Nanobody mutations at an interface with the toxin RelE

Target, the addiction module toxin RelE from the Parcubacteria group (possibly one domain): MRKIFPTGTFCRDVKRIVRRKRDISALYEIIEYLRIGKDIRLTSRPHKLQGKYEGCWECHIESDWILVWEYEDGGIVLARTGSHADLFE

Starting nanobody: QVKLEESGGGLVQAGRSLRLSCAASEHISSFLLMGWFRQAPGKERESVAVIVIDDGGTSYADSVKGRFTISRDNAKKTLYLQMNSLKPEDTAVYYCAAADEENFRLSSWGQGTQVTVSS

The site is largely helical. Target F10, V14, V18, I24, Y28 and I31 offer a hydrophobic surface, accompanied by basic K15, R19, K21 and R35. The nanobody's CDR2 initially meets the stretch from K15 to I24, CDR1 lies against C11, V14 and K15, and CDR3 reaches from F10 to R35. Numbering is sequential along each chain, with no antibody scheme applied.

All structures and binding effects here are predicted, not measured. Each trial mutates the best design so far, called the template.

1. The mutations are T to F at position 58 and F to L at 104. In CDR2, T58 hydrogen-bonds through its backbone to target K21. In CDR3, F104 nestles among target F10, V14, Y28 and I31, its backbone bonding to R35. Incorporating both is predicted to reduce affinity, so the template stays. F58 keeps its bond, but L104 retains only F10 and Y28 while adding P6. Leucine probably fills this hydrophobic patch less completely, though position 58 may also contribute.

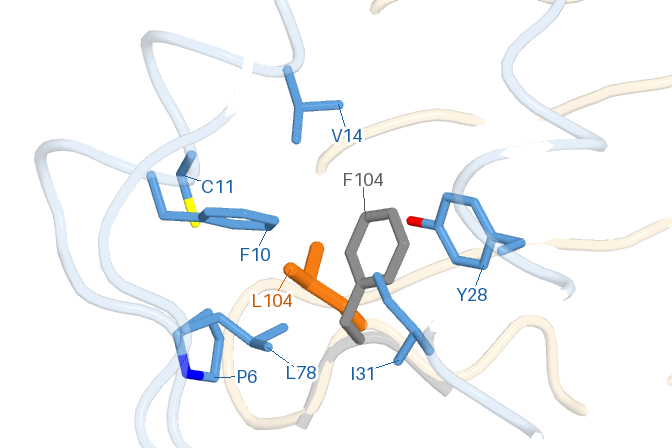
F to L at 104 near target F10, V14, Y28 and I31, with the old side chain gray, the new one orange and target residues blue. Here and below, any dashes link polar atoms that lie close in one sampled model; some don't hold up in repeat predictions, and the text doesn't count them.

2. This trial changes L to R at position 33, R to K at 105 and L to G at 106. L33, in CDR1, grazes target V14, R105 lies against the like-charged target R35, and L106 rests on target Y28. The set is likely very detrimental to binding and is dropped. No reliable pose emerges. A charge beside hydrophobic surface and the loss of leucine's packing are both plausible causes.

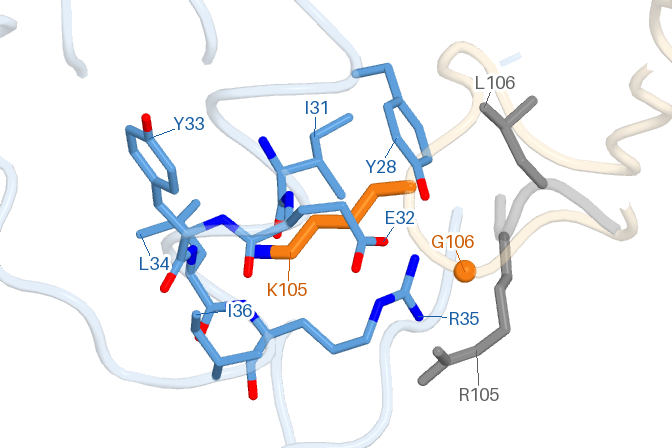
R to K at 105 and L to G at 106 near target Y28 and R35, with the variant laid onto the template's pose.

3. The mutations are G to D at position 57 and E to A at 101. G57 only brushes target V18, while E101 lies against target C11. Bearing both, the nanobody is predicted to bind more strongly and becomes the template. D57 forms a salt bridge with target R19, which binder D55 gives up. A101 makes only faint contact, and binder L33 settles against target V14 and I24. A better-placed acid may help, but its effect cannot be separated from the alanine's.

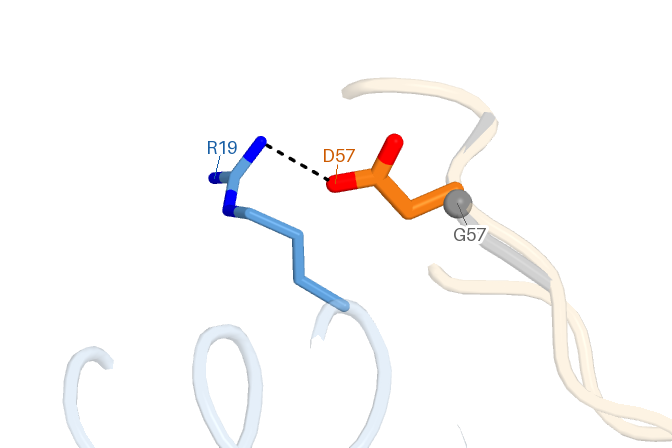
G to D at 57 beside target R19.

4. Here the changes are D to E at position 55, D to S at 57 and L to Y at 106. D55 skims target K15 and R19, D57 holds the R19 salt bridge, and L106 meets target Y28 through packing and a backbone hydrogen bond. The predictions make this set a winner, and it is carried forward. E55 takes over the bridge and lies along K15 and R19, probably thanks to its longer reach. S57 still contacts R19, and Y106 rests on Y28 without the hydrogen bond. Binder R105 also gains a salt bridge to target E32.

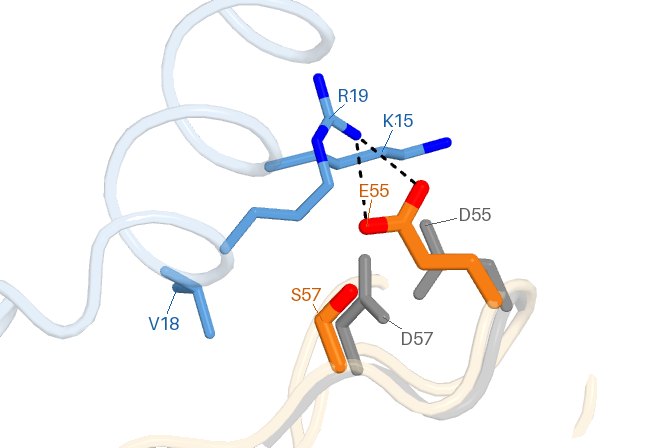
D to S at 57 and D to E at 55 with target K15, V18 and R19.

5. This trial changes L to S at position 33, E to D at 55 and Y to P at 106. L33 and Y106 now both lean on target Y28, and E55 pairs with target R19. The computed effect is strongly unfavorable, and the template stands. The variant has no dependable pose. Earlier designs accommodate D55, so suspicion falls more on the lost packing around Y28 or on proline constraining CDR3.

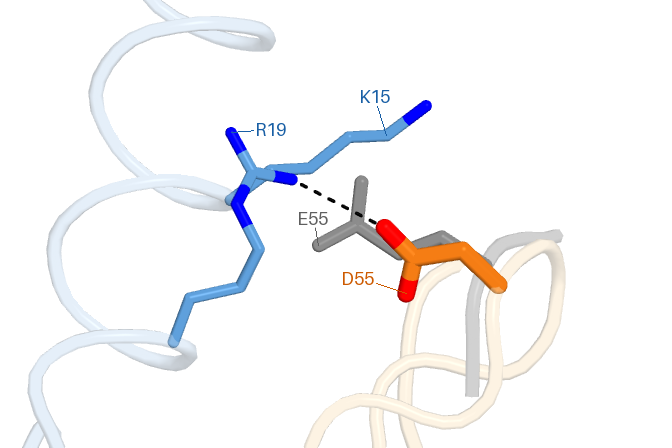
E to D at 55 with target K15 and R19.

6. The mutations are L to F at position 33, D to T at 54 and A to W at 99. L33 contacts target Y28, A99 scarcely reaches it, and D54 forms a salt bridge with target K15. Incorporating them is expected to reduce affinity sharply, so none is kept. The nanobody adopts a different pose, with W99 on Y28 and neither F33 nor T54 in stable contact. Two larger rings may crowd the interface just as a charge anchor disappears.

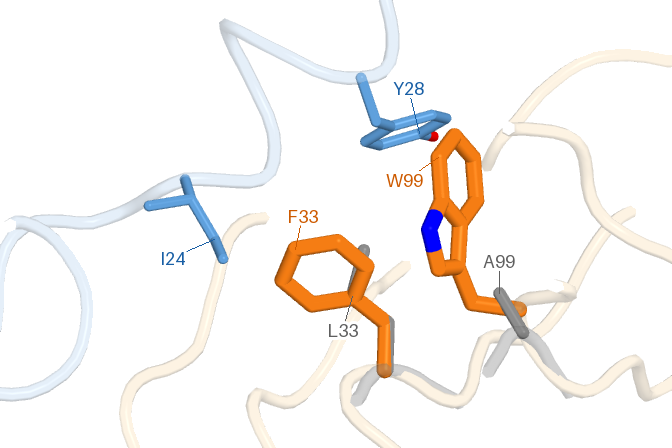
L to F at 33 and A to W at 99 near target I24 and Y28, with the template laid onto the variant's pose.

7. CDR3 receives A to L at position 99, D to N at 100 and N to T at 103. A99 grazes target Y28, D100 has no lasting contact, and the N103 backbone bonds to target R35. The combination is likely beneficial for binding and becomes the template. L99 packs against Y28, N100 stays unengaged and T103 keeps the bond. Binder Y106 gains a backbone bond to Y28, and binder L32 regains target C11. Leucine plausibly fills space that alanine leaves empty, although no trial isolates it.

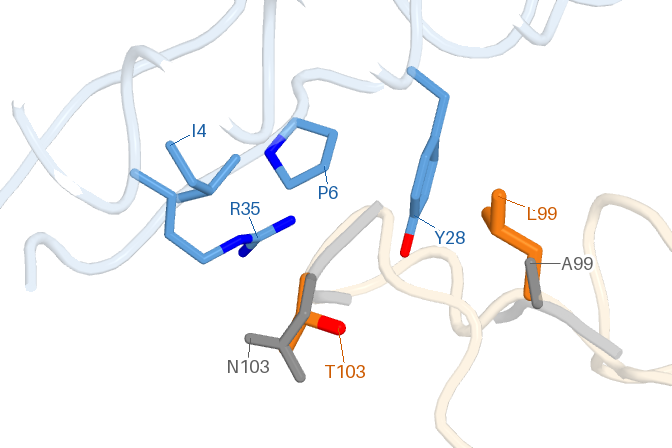
N to T at 103 and A to L at 99 with target I4, P6, Y28 and R35.

8. The mutations are F to Y at position 31 and E to S at 102. F31, in CDR1, has no consistent partner, and E102 brushes the target strand at I4, F5 and P6. With both, the nanobody binds with about the same predicted strength, and the template stays. Y31 remains unengaged and S102 marginal, which probably explains the indifference.

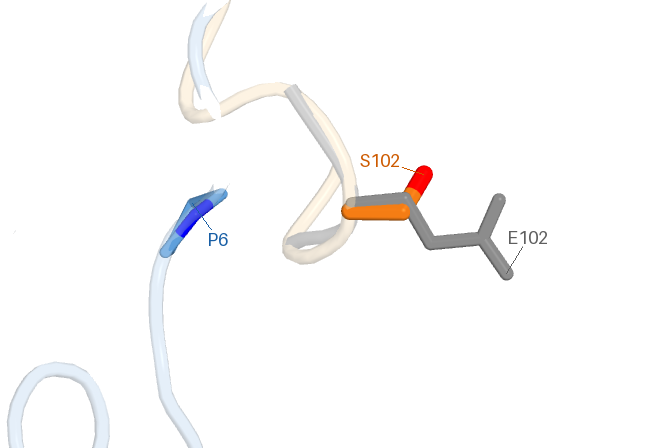
E to S at 102 beside target P6.

9. This trial changes L to F at position 33 and S to N at 57. L33 lightly touches target V14, V18 and I24, and S57 sits against target R19. In the predictions this pair loses heavily, and it is dropped. F33 presses on V14 and I24 and N57 keeps R19, but binder E55 no longer packs against that arginine. The added bulk may disturb how CDR2 sits, though the contacts hardly explain so large a loss.

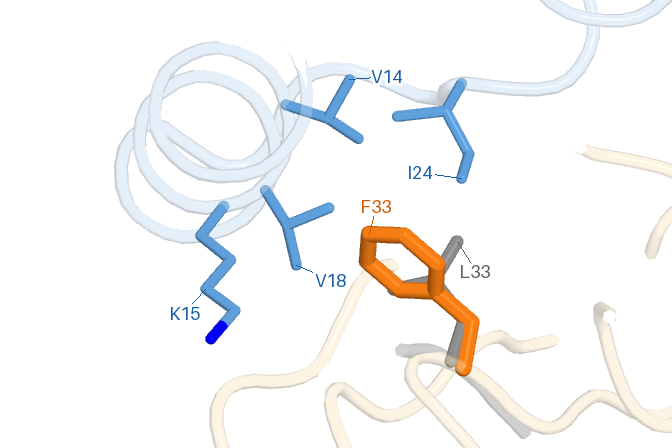
L to F at 33 among target V14, K15, V18 and I24.

10. The mutations are E to S at position 102 and S to D at 107, both in CDR3. E102 skims target I4, F5 and P6, while S107 has no stable contact. The computed effect is roughly neutral, leaving the template in place. Contacts are unchanged, suggesting that charge matters little at these peripheral positions.

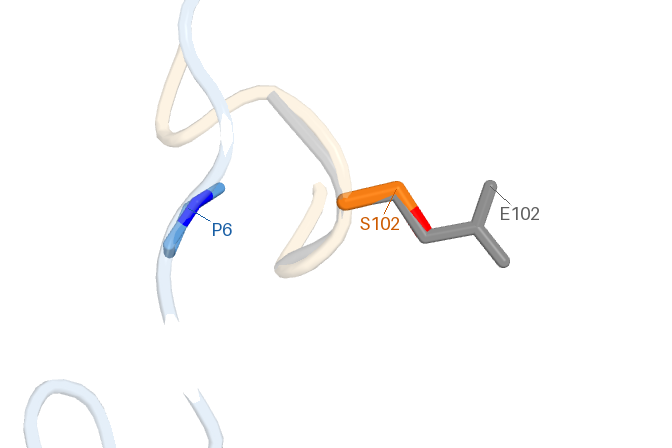
E to S at 102 near target P6.

11. Here the changes are D to F at position 54, T to L at 58 and E to W at 102. D54 pairs with target K15, the T58 backbone bonds to target K21, and E102 grazes the target strand. Incorporating these is predicted to cut affinity greatly, and they are discarded. The variant cannot be placed with confidence. Losing the K15 salt bridge is a plausible cause, as in trial 6, but three bulkier side chains could also obstruct docking.

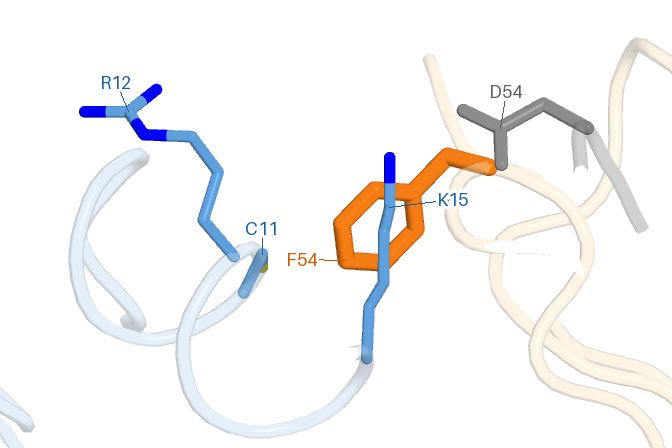
D to F at 54 near target C11, R12 and K15, with the variant laid onto the template's pose.

12. The mutations are S to G at position 59, L to M at 99 and E to D at 102. S59, in CDR2, hydrogen-bonds to the backbone of target R22, L99 rests on target Y28, and E102 skirts the strand. The set is likely about neutral for binding and is not adopted. G59 loses the bond, M99 keeps Y28 and D102 stays marginal. The serine's bond appears dispensable, and methionine seems an adequate hydrophobic substitute.

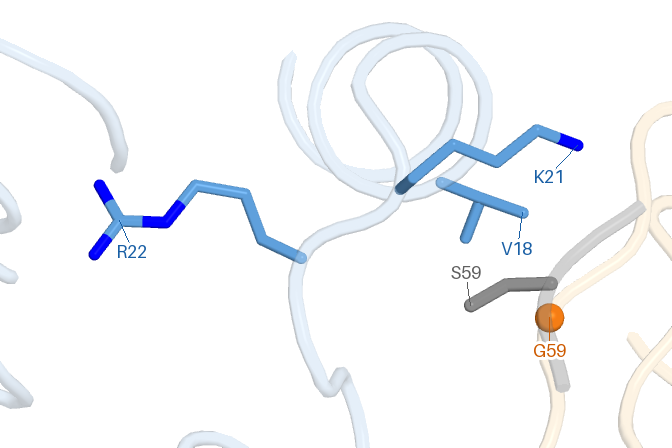
S to G at 59 with target V18, K21 and R22.

13. This trial changes L to V at position 32 and V to F at 52. L32, in CDR1, packs against target C11 and K15, and V52, in CDR2, against K15 and V18. Bearing both, the nanobody is expected to bind far less strongly, so the template stays. No trustworthy pose results. Phenylalanine may be too large to fit against the helix, and valine may replace leucine poorly.

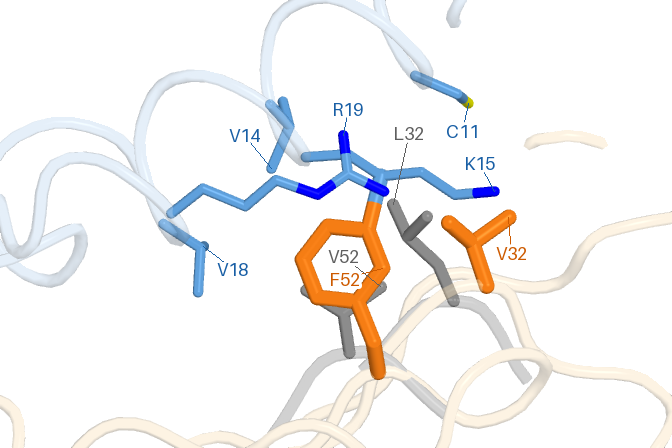
V to F at 52 and L to V at 32 near target C11, K15 and V18.

14. The mutations are L to V at position 32, F to Y at 104 and R to T at 105. L32 meets target C11 and K15, F104 fills the hydrophobic patch, and R105 bridges to target E32. The predictions mark this set as a heavy loser, and it is dropped. The pose shifts: V32 keeps its partners, but Y104 moves to target P6, T105 loses the bridge, and binder E55 and S57 stop packing against target R19. The patch may reject tyrosine's hydroxyl, with the lost bridge possibly adding to the cost.

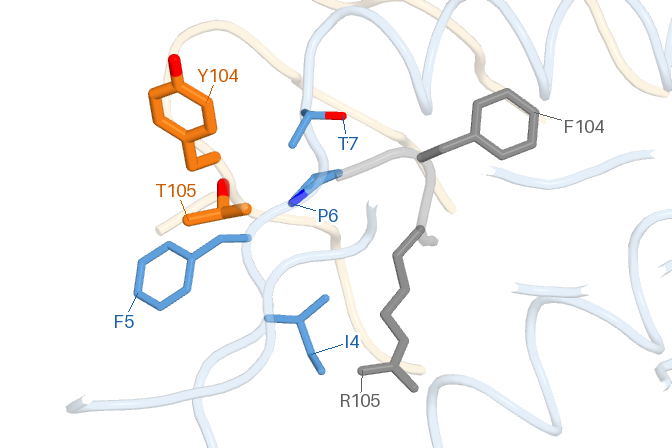
F to Y at 104 and R to T at 105 near target I4 through T7, with the template laid onto the variant's pose.

15. CDR3 receives A to E at position 101 and Y to L at 106, both starting residues. A101 brushes target P6 and C11, while Y106 holds target Y28 by packing and a backbone bond. The modelled effect is about neutral, and the template stands. E101 packs against C11, and L106 preserves both Y28 interactions, so an aromatic ring seems unnecessary there.

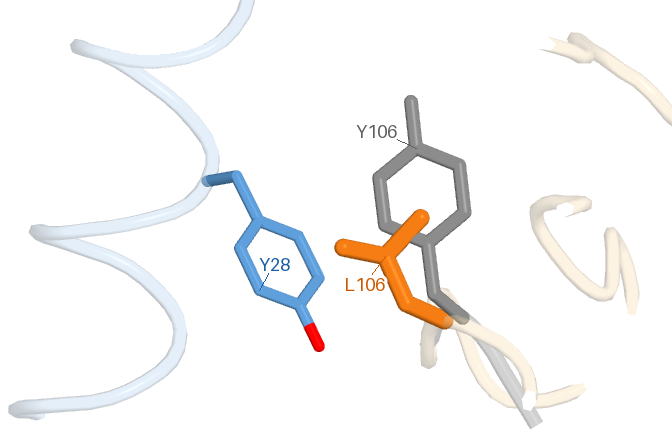
Y to L at 106 beside target Y28.

16. The mutations are T to V at position 58 and S to D at 59. The old residues hydrogen-bond to target K21 and R22, respectively. Incorporating the pair is predicted to reduce affinity severely, so it is discarded. V58 keeps its backbone bond, while D59 trades the R22 bond for contact with K21. Target Y28 loses its packing with binder L99 and its bond to Y106. Since glycine is tolerated at 59, disruption by aspartate or valine is a likelier cause than the missing R22 bond.

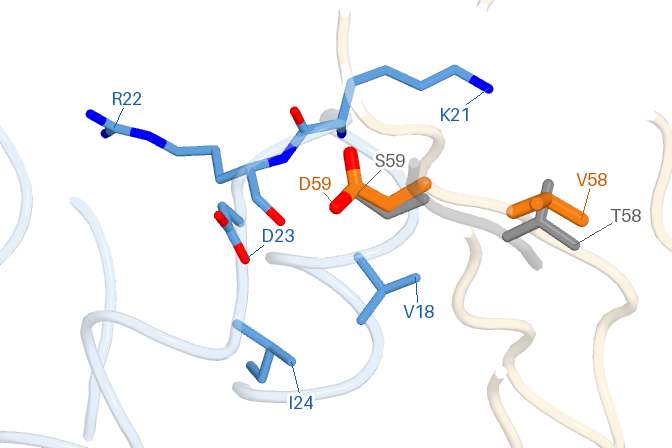
S to D at 59 and T to V at 58 near target K21, R22 and D23.

17. This trial changes L to F at position 33, A to L at 101 and T to A at 103. L33 grazes target V14, V18 and I24, A101 skims target P6 and C11, and the T103 backbone bonds to target R35. The set is likely very detrimental to binding and is not kept. F33 presses on V14, while L101 and A103 preserve the old contacts. These changes explain little, but F33 also features in trials 6 and 9, suggesting that its ring fits poorly.

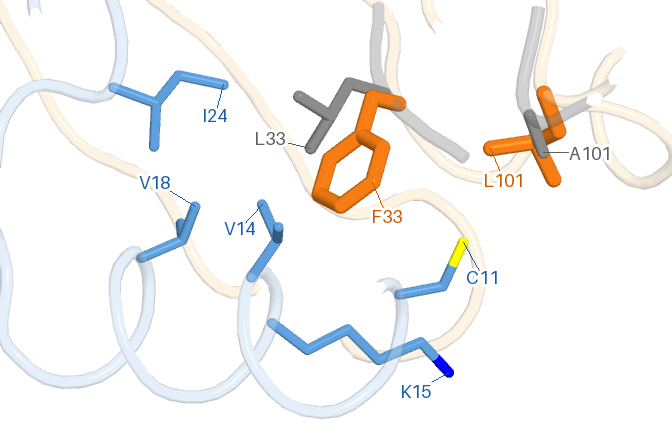
L to F at 33 and A to L at 101 near target C11, V14 and I24.

The best design is the template from trial 7, predicted to bind far better than the start: QVKLEESGGGLVQAGRSLRLSCAASEHISSFLLMGWFRQAPGKERESVAVIVIDEGSTSYADSVKGRFTISRDNAKKTLYLQMNSLKPEDTAVYYCAALNAETFRYSSWGQGTQVTVSS

It carries D to E at 55, G to S at 57, A to L at 99, D to N at 100, E to A at 101, N to T at 103 and L to Y at 106.

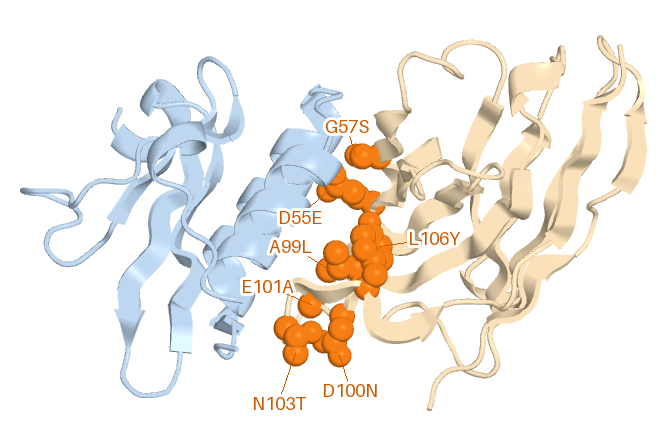
The final complex, with the target pale blue, the nanobody pale orange and side chains that differ from the start as orange spheres.

Against this target, the predictions favor hydrophobic packing from CDR3 combined with acids in CDR2. Binder F104 fills the patch of target F10, V14, Y28 and I31. Target Y28 also takes leucine or methionine at binder position 99 and leucine or tyrosine at 106. Binder L32 and V52 supply aliphatic packing around target K15, while D54, E55 and R105 pair with target K15, R19 and E32, respectively. Binder positions 58 and 103 contribute backbone hydrogen bonds, and 31, 102 and 107 tolerate the polar substitutions tried.

The predictions disfavor designs that replace binder F104 or L33, remove the charge at 54 or 105, shorten 32, enlarge 52, make 58 hydrophobic, put aspartate at 59, or put glycine or proline at 106. Each of these mutations comes with others, so the most persuasive warnings are the recurring ones, particularly at 33, 54 and 104.